Recognition of a tyrosine-bearing helical surface of PilT by a nanobody

A tyrosine projects from a helix of the twitching motility protein PilT from Rickettsiales, offering a binder both an aromatic ring and a hydroxyl group. Nearby lie a nonpolar patch, a second tyrosine and several lysines. Here a nanobody (VHH) against this surface is varied by substitution, and each trial is compared with the working design, the best one so far. All structures and binding outcomes come from computational prediction, not from measurement.

The target sequence is: MKAVFDTNILIDYLSGNLLTYKELKLYKNPQISIITKMEILVGASKDNQEMIREFLDNFTIINLNEEIAEVTVGIRKEHKIKLPDAIIWATAKYSNSLLITRNTKDFPAQAPDIKIPYNI

The starting nanobody is: EVQLVESGGGLVQPGGSLTLSCAASGSLKGILDLAWYRQAPGKKRELVAGINFLGVSGYMDSVKGRFTISRDNAKNSVYLQMNSLRAEDTAVYYCAALRLSPGDAYDYWGQGTLVTVSS

Folding the sequences together gives this model.
Amino acid sequence: MKAVFDTNILIDYLSGNLLTYKELKLYKNPQISIITKMEILVGASKDNQEMIREFLDNFTIINLNEEIAEVTVGIRKEHKIKLPDAIIWATAKYSNSLLITRNTKDFPAQAPDIKIPYNI
Amino acid sequence: EVQLVESGGGLVQPGGSLTLSCAASGSLKGILDLAWYRQAPGKKRELVAGINFLGVSGYMDSVKGRFTISRDNAKNSVYLQMNSLRAEDTAVYYCAALRLSPGDAYDYWGQGTLVTVSS
């Protein structure tokens, strides 16, 4: 099973959350959106930038393209989700992957392609 | 391609201390985390503590304040300092590593080292 990891999951990992470690090892092809890469790097300290870039390179990084853009538009029309989150979800749909996220506020947790791996 | 070798297990009295060591060797590029798991007789293997590539550690609630994970990158080793040991800490302790790369994820496991906490 393939997975796209939302930004909050990677932040949990970088903060030492053990439950994230268990989730990352469930998938053979760990993937992230280019949006997630940008969000993580914006938050990274100067001292950690290079190590965090190397960490992110261990994921398949999926760039925004025309197909993802069209799916994003559909999601925005249907769900009233902020554009960065809509792009991340569209990336998972484009890749035929689960979206792994803790964001139950913005994503409909009942959607069949969304997985909430743990709370808190 | 990665070998993990645990050492330091043994018999210890309740309230005692023990340090486990795990030496990593082989192709270590792409190893993100080192972690300790344990498996008590008749129970499932459970995660105990982990340390990520930034040196940030995390702990299971039952060991917080008693166990400390640390990492020596020069020796490619990870350690688990176990203090205030209890009978329920008796288990085989395993060192584990996670490697990620685009298109792949691998777990590597050591052979385990037995810790017995007994009067």
């Amino acid at each position: 099973m393939k997975a796209v990891f939302d930004t909050n999951i990677l932040i949990d990992y970088l903060s030492g959350n053990l439950l994230t470690y268990k989730e990352l090892k469930l998938y053979k092809n760990p993937q992230i959106s280019i949006i997630t890469k940008m969000e993580i790097l914006v938050g990274a300290s100067k001292d950690n930038q290079e190590m965090i870039r190397e960490f992110l390179d261990n994921f398949t990084i999926i760039n925004l393209n025309e197909e993802i853009a069209e799916v994003t538009v559909g999601i925005r029309k249907e769900h009233k989700i902020k554009l960065p989150d809509a792009i991340i979800w569209a990336t998972a749909k484009y890749s035929n992957s689960l979206l792994i996220t803790r964001n139950t506020k913005d994503f409909p947790a009942q959607a069949p392609d969304i997985k909430i791996p743990y709370n808190i | 391609e990665v070998q993990l070798v645990e050492s330091g297990g043994g018999l210890v009295q309740p309230g005692g201390s023990l340090t486990l060591s795990c030496a990593a060797s082989g192709s270590l590029k792409g190893i993100l985390d080192l972690a300790w798991y344990r498996q008590a007789p008749g129970k499932k293997r459970e995660l105990v503590a982990g340390i990520n590539f930034l040196g940030v550690s995390g702990y299971m609630d039952s060991v917080k304040g008693r166990f400390t994970i640390s990492r020596d990158n020069a020796k490619n080793s990870v350690y688990l300092q176990m203090n205030s040991l209890r009978a329920e800490d008796t288990a085989v302790y395993y060192c584990a590593a996670l490697r990620l790369s685009p298109g792949d994820a691998y777990d590597y496991w050591g052979q385990g080292t037995l810790v017995t906490v007994s009067s």

Residues are numbered sequentially along each chain, without an antibody numbering scheme. At the start, the target's Tyr13 meets binder residues Asp33 in CDR1 and Asn52 and Phe53 in CDR2. The binder's framework rests on target Leu18, Tyr21 and Lys22, while CDR3 reaches target Lys25, Lys28 and Asn58.

The first trial combines N52L and Y59I in CDR2. Binder Asn52 lies against target Tyr13 and hydrogen bonds to the backbone of Tyr13 and Leu14, while binder Tyr59 only grazes target Leu18. Predicted affinity is much lower. No reliable bound arrangement emerges. Loss of the hydrogen bonds is a plausible cause, but this pair cannot separate the two substitutions.

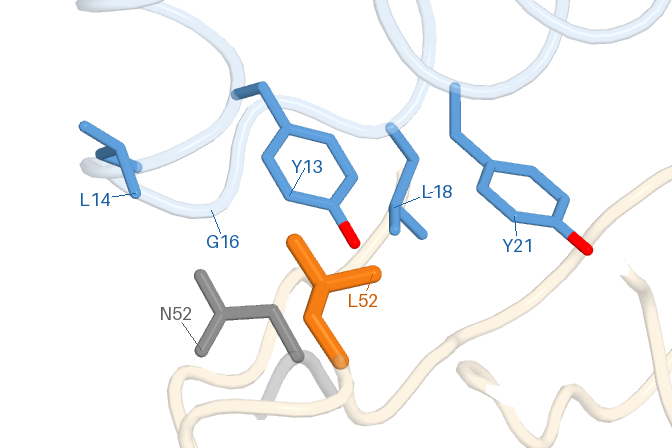
N52L, with the old side chain in gray, the new one in orange, and target Tyr13, Leu14, Gly16, Leu18 and Tyr21 in blue. In every panel, a dashed line is a polar contact in that particular model; the discussion ignores those that don't recur across predictions.

G58S and A96V are tried together. Gly58 in CDR2 skims target Gly16 and Leu18, and Ala96 in CDR3 has no persistent target contact. The pair is predicted to be harmless but offers no gain, so it is not kept. Ser58 settles against Leu18, and Val96 remains out of the interface.

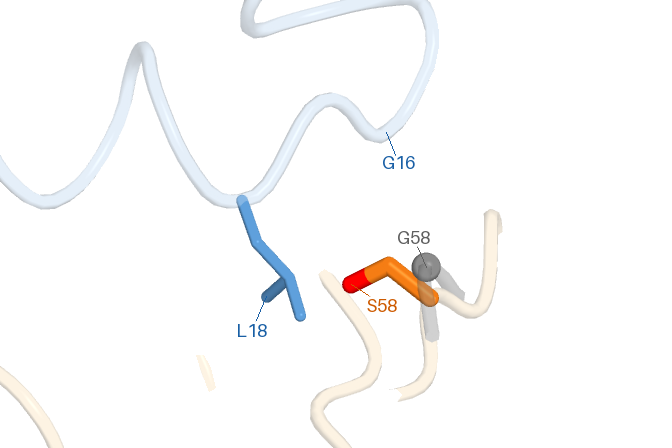
G58S beside target Gly16 and Leu18.

L98W replaces a CDR3 leucine that rests on target Tyr21 and Lys25. It is predicted to improve binding and enters the working design. Trp98 contacts target Tyr13, Leu24 and Lys25. The broad indole probably covers more of the surface between these residues than leucine can reach.

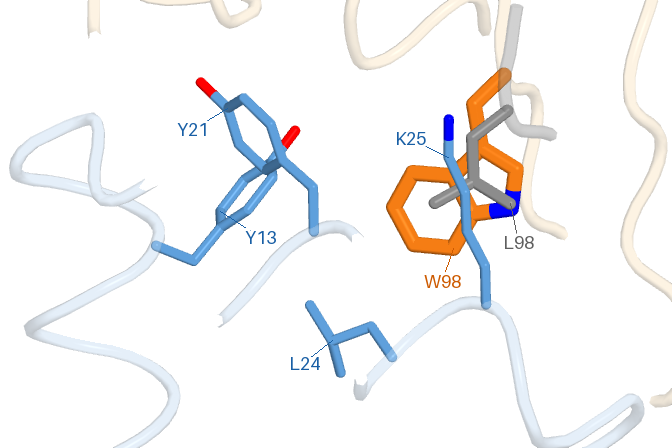
L98W among target Tyr13, Tyr21, Leu24 and Lys25.

L54W makes the same exchange in CDR2, where Leu54 touches target Asn48, Met51 and Ile52. The variant comes out far behind in the prediction. Trp54 lies on target Tyr13, Leu14, Met51 and Phe55, and binder Phe53 loses its contacts with Tyr13, Leu14 and Ile52. The new ring appears to displace its neighbor from a patch that was already occupied.

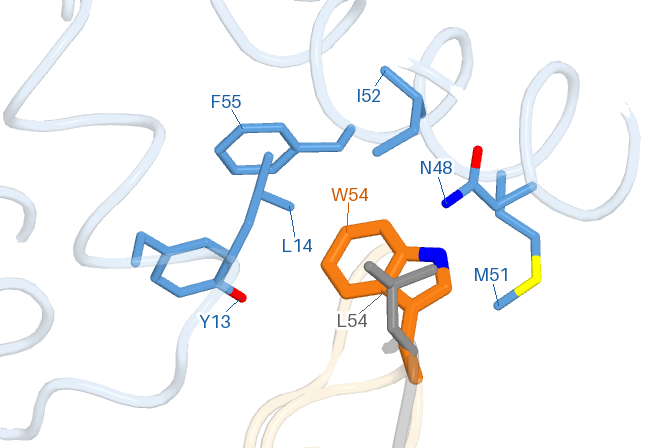
L54W with target Tyr13, Leu14, Asn48, Met51, Ile52 and Phe55.

N52L is next tried alone, removing the binder amide that bonds to the backbone of target Tyr13 and Leu14. It is predicted to impair binding severely. Leu52 finds contacts with target Tyr13, Gly16, Leu18 and Tyr21, but binder Phe53, Leu54 and Val56 each lose some packing. Nonpolar contact seems a poor replacement for hydrogen bonds that satisfy the target backbone and may position the loop.

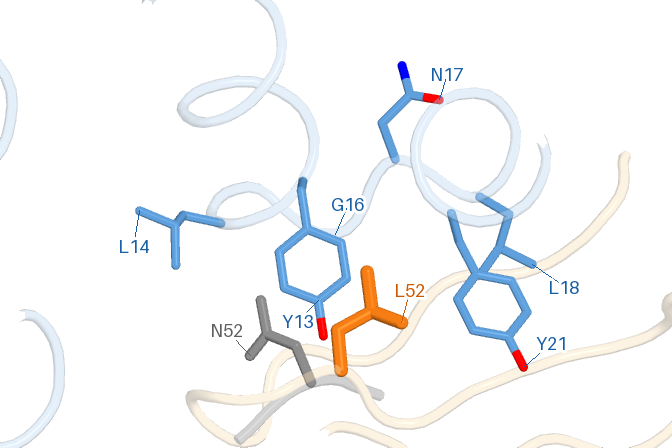
N52L with target Tyr13, Leu14, Gly16, Asn17, Leu18 and Tyr21.

N52Y puts a phenol in place of the same backbone-bonding amide. Predicted affinity is again far lower, and the nanobody cannot be placed on the target with confidence. Tyrosine can form hydrogen bonds, but its hydroxyl probably sits too far out to reproduce those of asparagine.

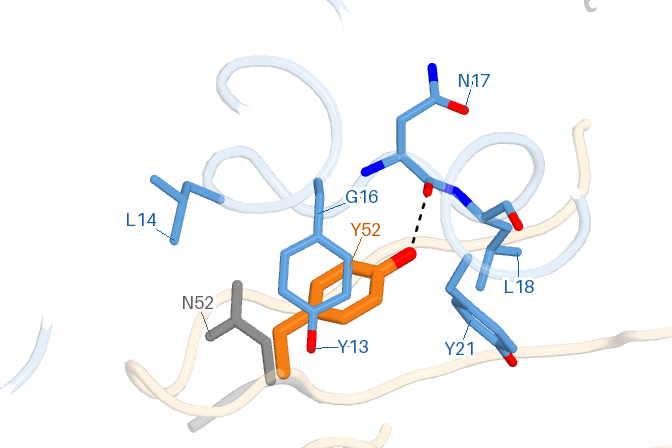
N52Y near target Tyr13, Leu14, Gly16, Asn17, Leu18 and Tyr21.

F53R is paired with A105G. Binder Phe53 nestles among target Tyr13, Leu14, Met51, Ile52 and Phe55, whereas Ala105 in CDR3 brushes target Tyr27 and Lys28. The combination is predicted to be very harmful. Arg53 gives up the nonpolar patch for a salt bridge with target Glu54, and Gly105 stays marginal. The vacated patch is the likelier cause, although glycine could also loosen CDR3.

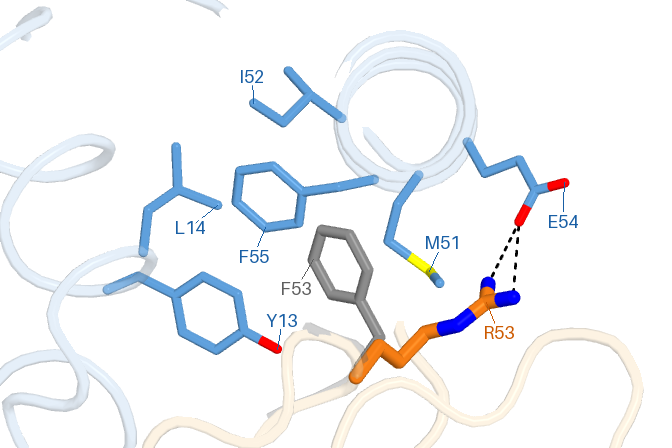
F53R with target Tyr13, Leu14, Met51, Ile52, Glu54 and Phe55.

G50W adds a large side chain in CDR2, where Gly50 scarcely meets target Leu18. This design falls behind in the prediction. Trp50 reaches target Tyr13, Gly16 and Tyr21, but binder Leu47, Leu54 and Met60 lose touch with target Lys22, Ile52 and Leu18, respectively. The added bulk may shift how the nanobody sits, at a cost that new CDR3 contacts do not repay.

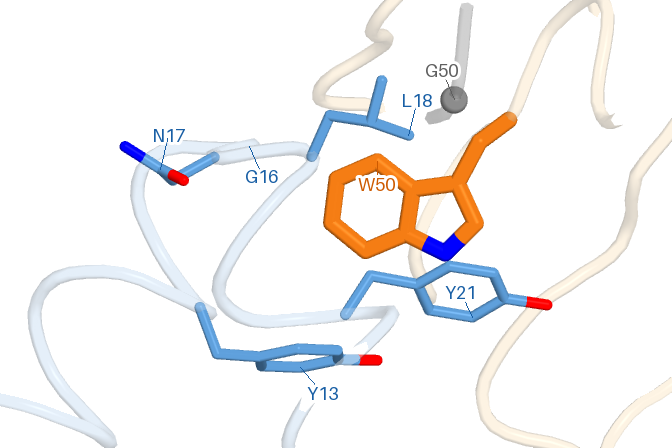
G50W beside target Tyr13, Gly16, Asn17, Leu18 and Tyr21.

F53L exchanges the binder's ring in the nonpolar patch around target Leu14 and Met51 for a smaller, branched side chain. Predicted affinity is sharply lower. Leu53 retains target Tyr13, Met51 and Phe55 but misses Leu14 and Ile52. Although binder Leu54 picks up Leu14, hydrophobicity alone appears insufficient, and the size and flat shape of phenylalanine probably matter.

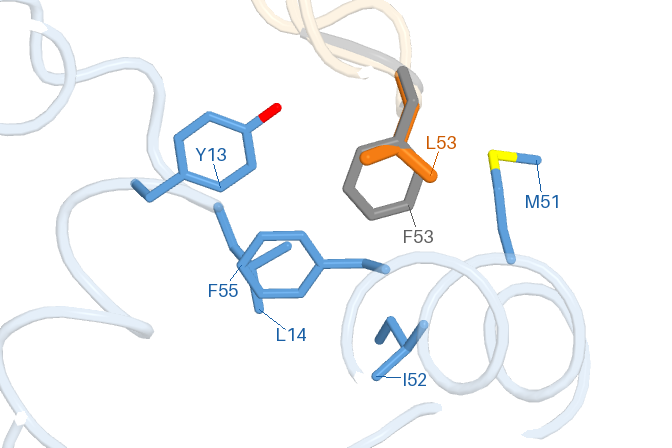
F53L among target Tyr13, Leu14, Met51, Ile52 and Phe55.

Another trial joins L32W with F53T. Leu32 in CDR1 touches target Phe55 and bonds through its backbone to target Tyr13, next to the patch filled by binder Phe53. The pair is predicted to impair binding greatly. Trp32 keeps the backbone bond and meets target Asn58, while Thr53 hardly reaches the patch and binder Asn52 loses its bond to target Leu14. The result fits a need for the Phe53 ring, though neither substitution is isolated here.

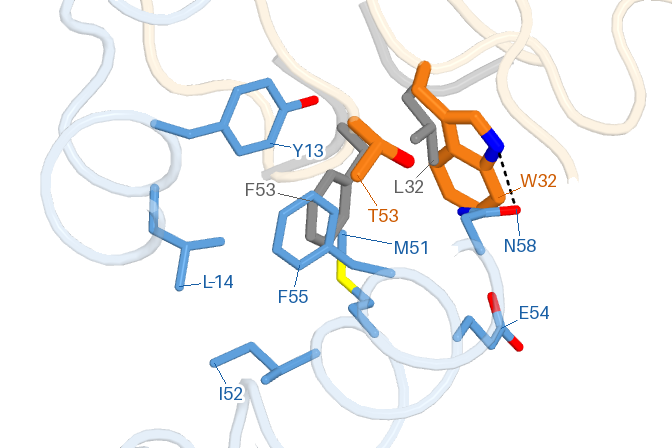
L32W and F53T with target Tyr13, Leu14, Met51, Phe55 and Asn58.

D33Y alters a CDR1 aspartate that initially bonded to target Tyr13 but, in the working design, only grazes Tyr13 and Tyr21. The substitution is predicted to be helpful and is carried forward. Tyr33 lies against both target tyrosines and hydrogen bonds to the backbone of target Asn17, while binder Tyr37 switches its hydrogen bond from target Lys25 to Tyr21. Fuller engagement of the two rings may explain the gain.

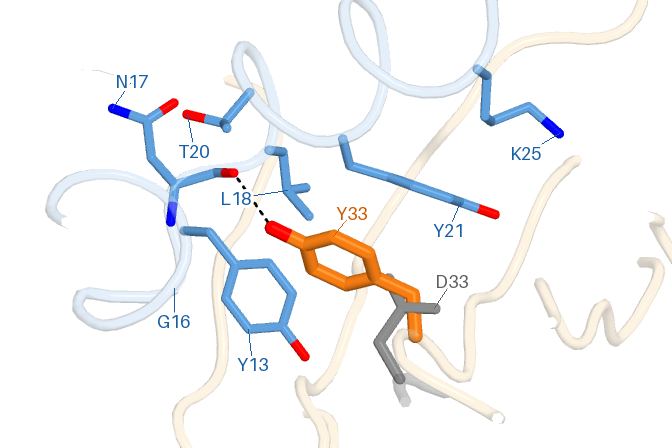
D33Y with target Tyr13, Asn17, Tyr21 and their neighbors.

Y59R places a positive charge in CDR2, where Tyr59 makes glancing contact with target Leu18. Predicted affinity is essentially unchanged, and the working design keeps tyrosine. Arg59 is just as peripheral, which suggests that this side chain contributes little.

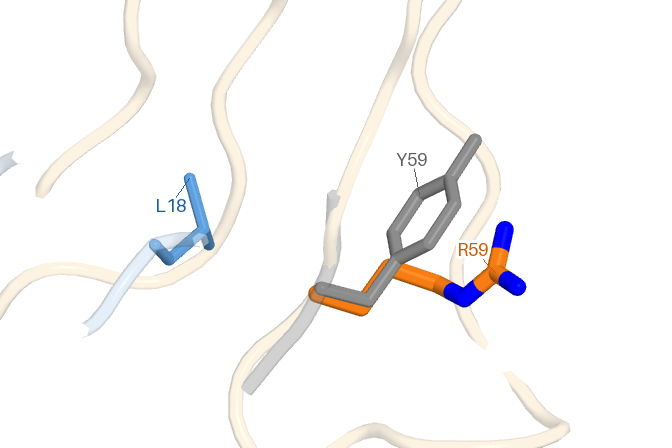
Y59R beside target Leu18.

Y33E and D107E are made together. Binder Tyr33 contacts target Tyr13, Asn17 and Tyr21, and Asp107 in CDR3 forms a salt bridge with target Lys25. The variant comes out ahead in the prediction and becomes the working design. Glu33 touches both target tyrosines and hydrogen bonds to Tyr13. Glu107 keeps the salt bridge, lies along Lys25 and adds a hydrogen bond to Tyr21. Glutamate's reach may allow packing and polar bonding at once, but the credit cannot be divided between the substitutions.

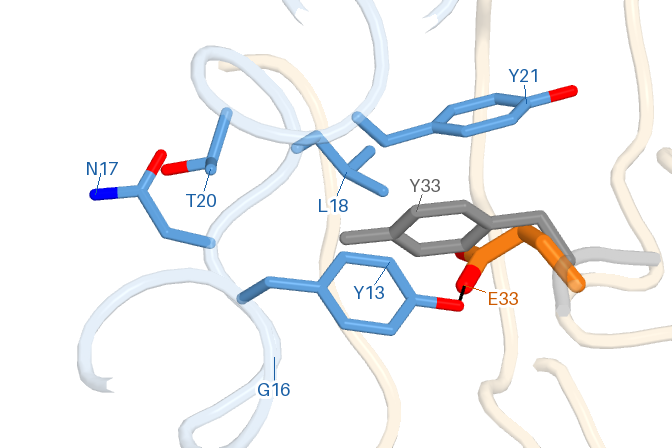
Y33E with target Tyr13, Asn17, Tyr21 and their neighbors.

L32W returns on its own, replacing the binder leucine that rests on target Phe55. It draws level in the prediction and is not adopted. Trp32 preserves the backbone bond to target Tyr13 and touches target Glu54 and Phe55, with contacts both gained and lost elsewhere. This tolerance points to F53T as the damaging member of the earlier pair, although the background has since changed.

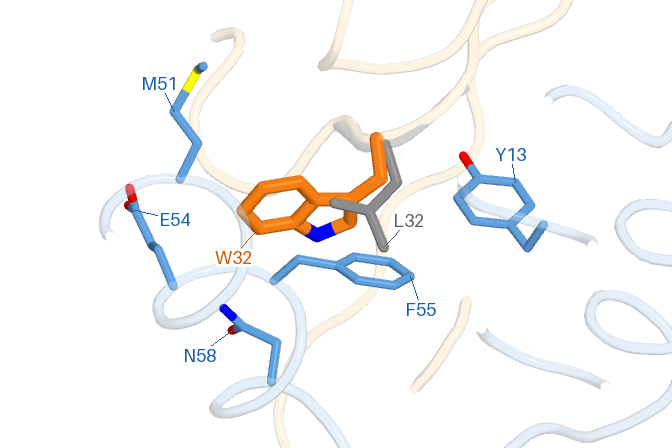
L32W near target Tyr13, Met51, Glu54, Phe55 and Asn58.

W98M substitutes a flexible chain for the binder indole, which now spans target Tyr13, Tyr21, Leu24 and Lys25. Predicted affinity is lower. Met98 reaches only Tyr21 and Lys25, as the original leucine did, supporting the inference that this position benefits from a broad side chain.

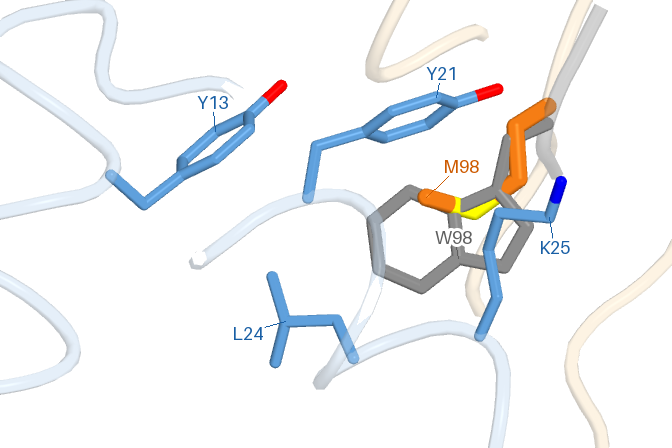
W98M among target Tyr13, Tyr21, Leu24 and Lys25.

A35R lengthens a small CDR1 residue that sits against target Tyr21. The change is predicted to be strongly harmful. Arg35 still touches Tyr21 and bonds to the backbone of target Leu18, but binder Glu33 loses its hold on both tyrosines. Arginine probably crowds the glutamate or draws it away from the target.

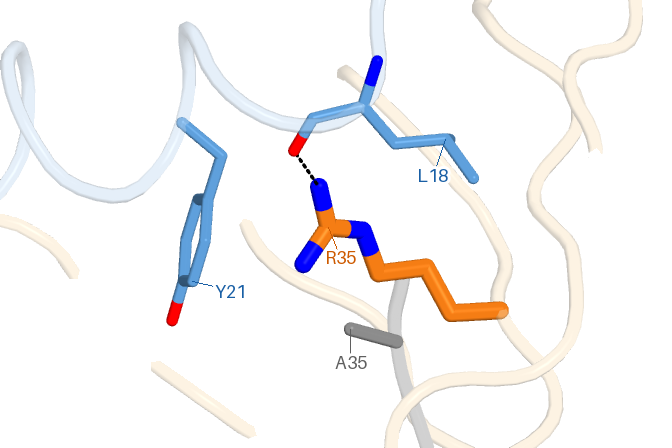
A35R beside target Leu18 and Tyr21.

S101T adds a methyl group to a CDR3 serine that lightly brushes target Asn58. Predicted binding is about the same, so serine stays. Thr101 makes similarly faint contact, and binder Glu107 loses its hydrogen bond to target Tyr21, suggesting that this bond is dispensable.

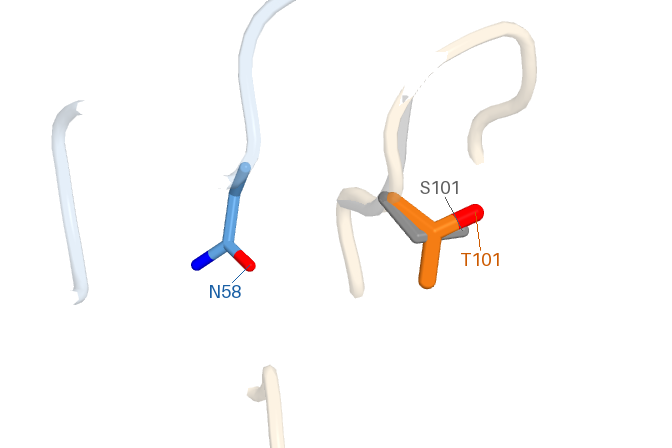
S101T beside target Asn58.

E33S shortens the binder residue that bonds to target Tyr13 and lies against both Tyr13 and Tyr21. The substitution is predicted to be harmless but no improvement, and glutamate is retained. Ser33 keeps the hydrogen bond to Tyr13 and the contact with Tyr21, so neither length nor negative charge seems essential here.

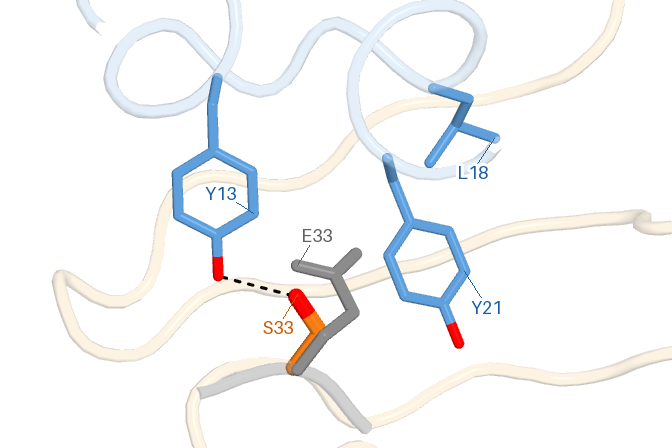
E33S with target Tyr13, Leu18 and Tyr21.

The best design overall carries D33E, L98W and D107E relative to the start. Its predicted affinity is much higher, and its interface is modelled with confidence.

Its sequence is: EVQLVESGGGLVQPGGSLTLSCAASGSLKGILELAWYRQAPGKKRELVAGINFLGVSGYMDSVKGRFTISRDNAKNSVYLQMNSLRAEDTAVYYCAAWRLSPGDAYEYWGQGTLVTVSS

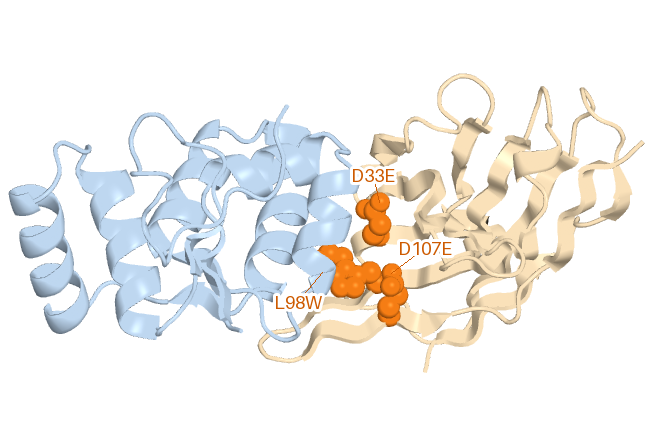
The final complex, with the target in pale blue, the binder in pale orange and the side chains that differ from the start as orange spheres.

For this target, the predictions favor a binder that surrounds Tyr13 and Tyr21 while filling the adjacent nonpolar patch. In CDR2 they favor asparagine at position 52, bonded to the target backbone, and phenylalanine at 53, seated among target Tyr13, Leu14, Met51 and Phe55. In CDR3 they favor tryptophan at 98, spanning target Tyr13 to Lys25. Glutamate at 107 pairs with that lysine, though its separate benefit is untested. Binder position 33 accepts varied side chains that engage the target tyrosines, and positions 32, 58, 59, 96 and 101 each tolerate a replacement without gain.

The predictions disfavor replacing binder Asn52 or Phe53, reducing Trp98, or introducing the large side chains tried at 35, 50 and 54. On this surface, a new contact is expected to be worth little if making it dislodges a well-placed neighbor.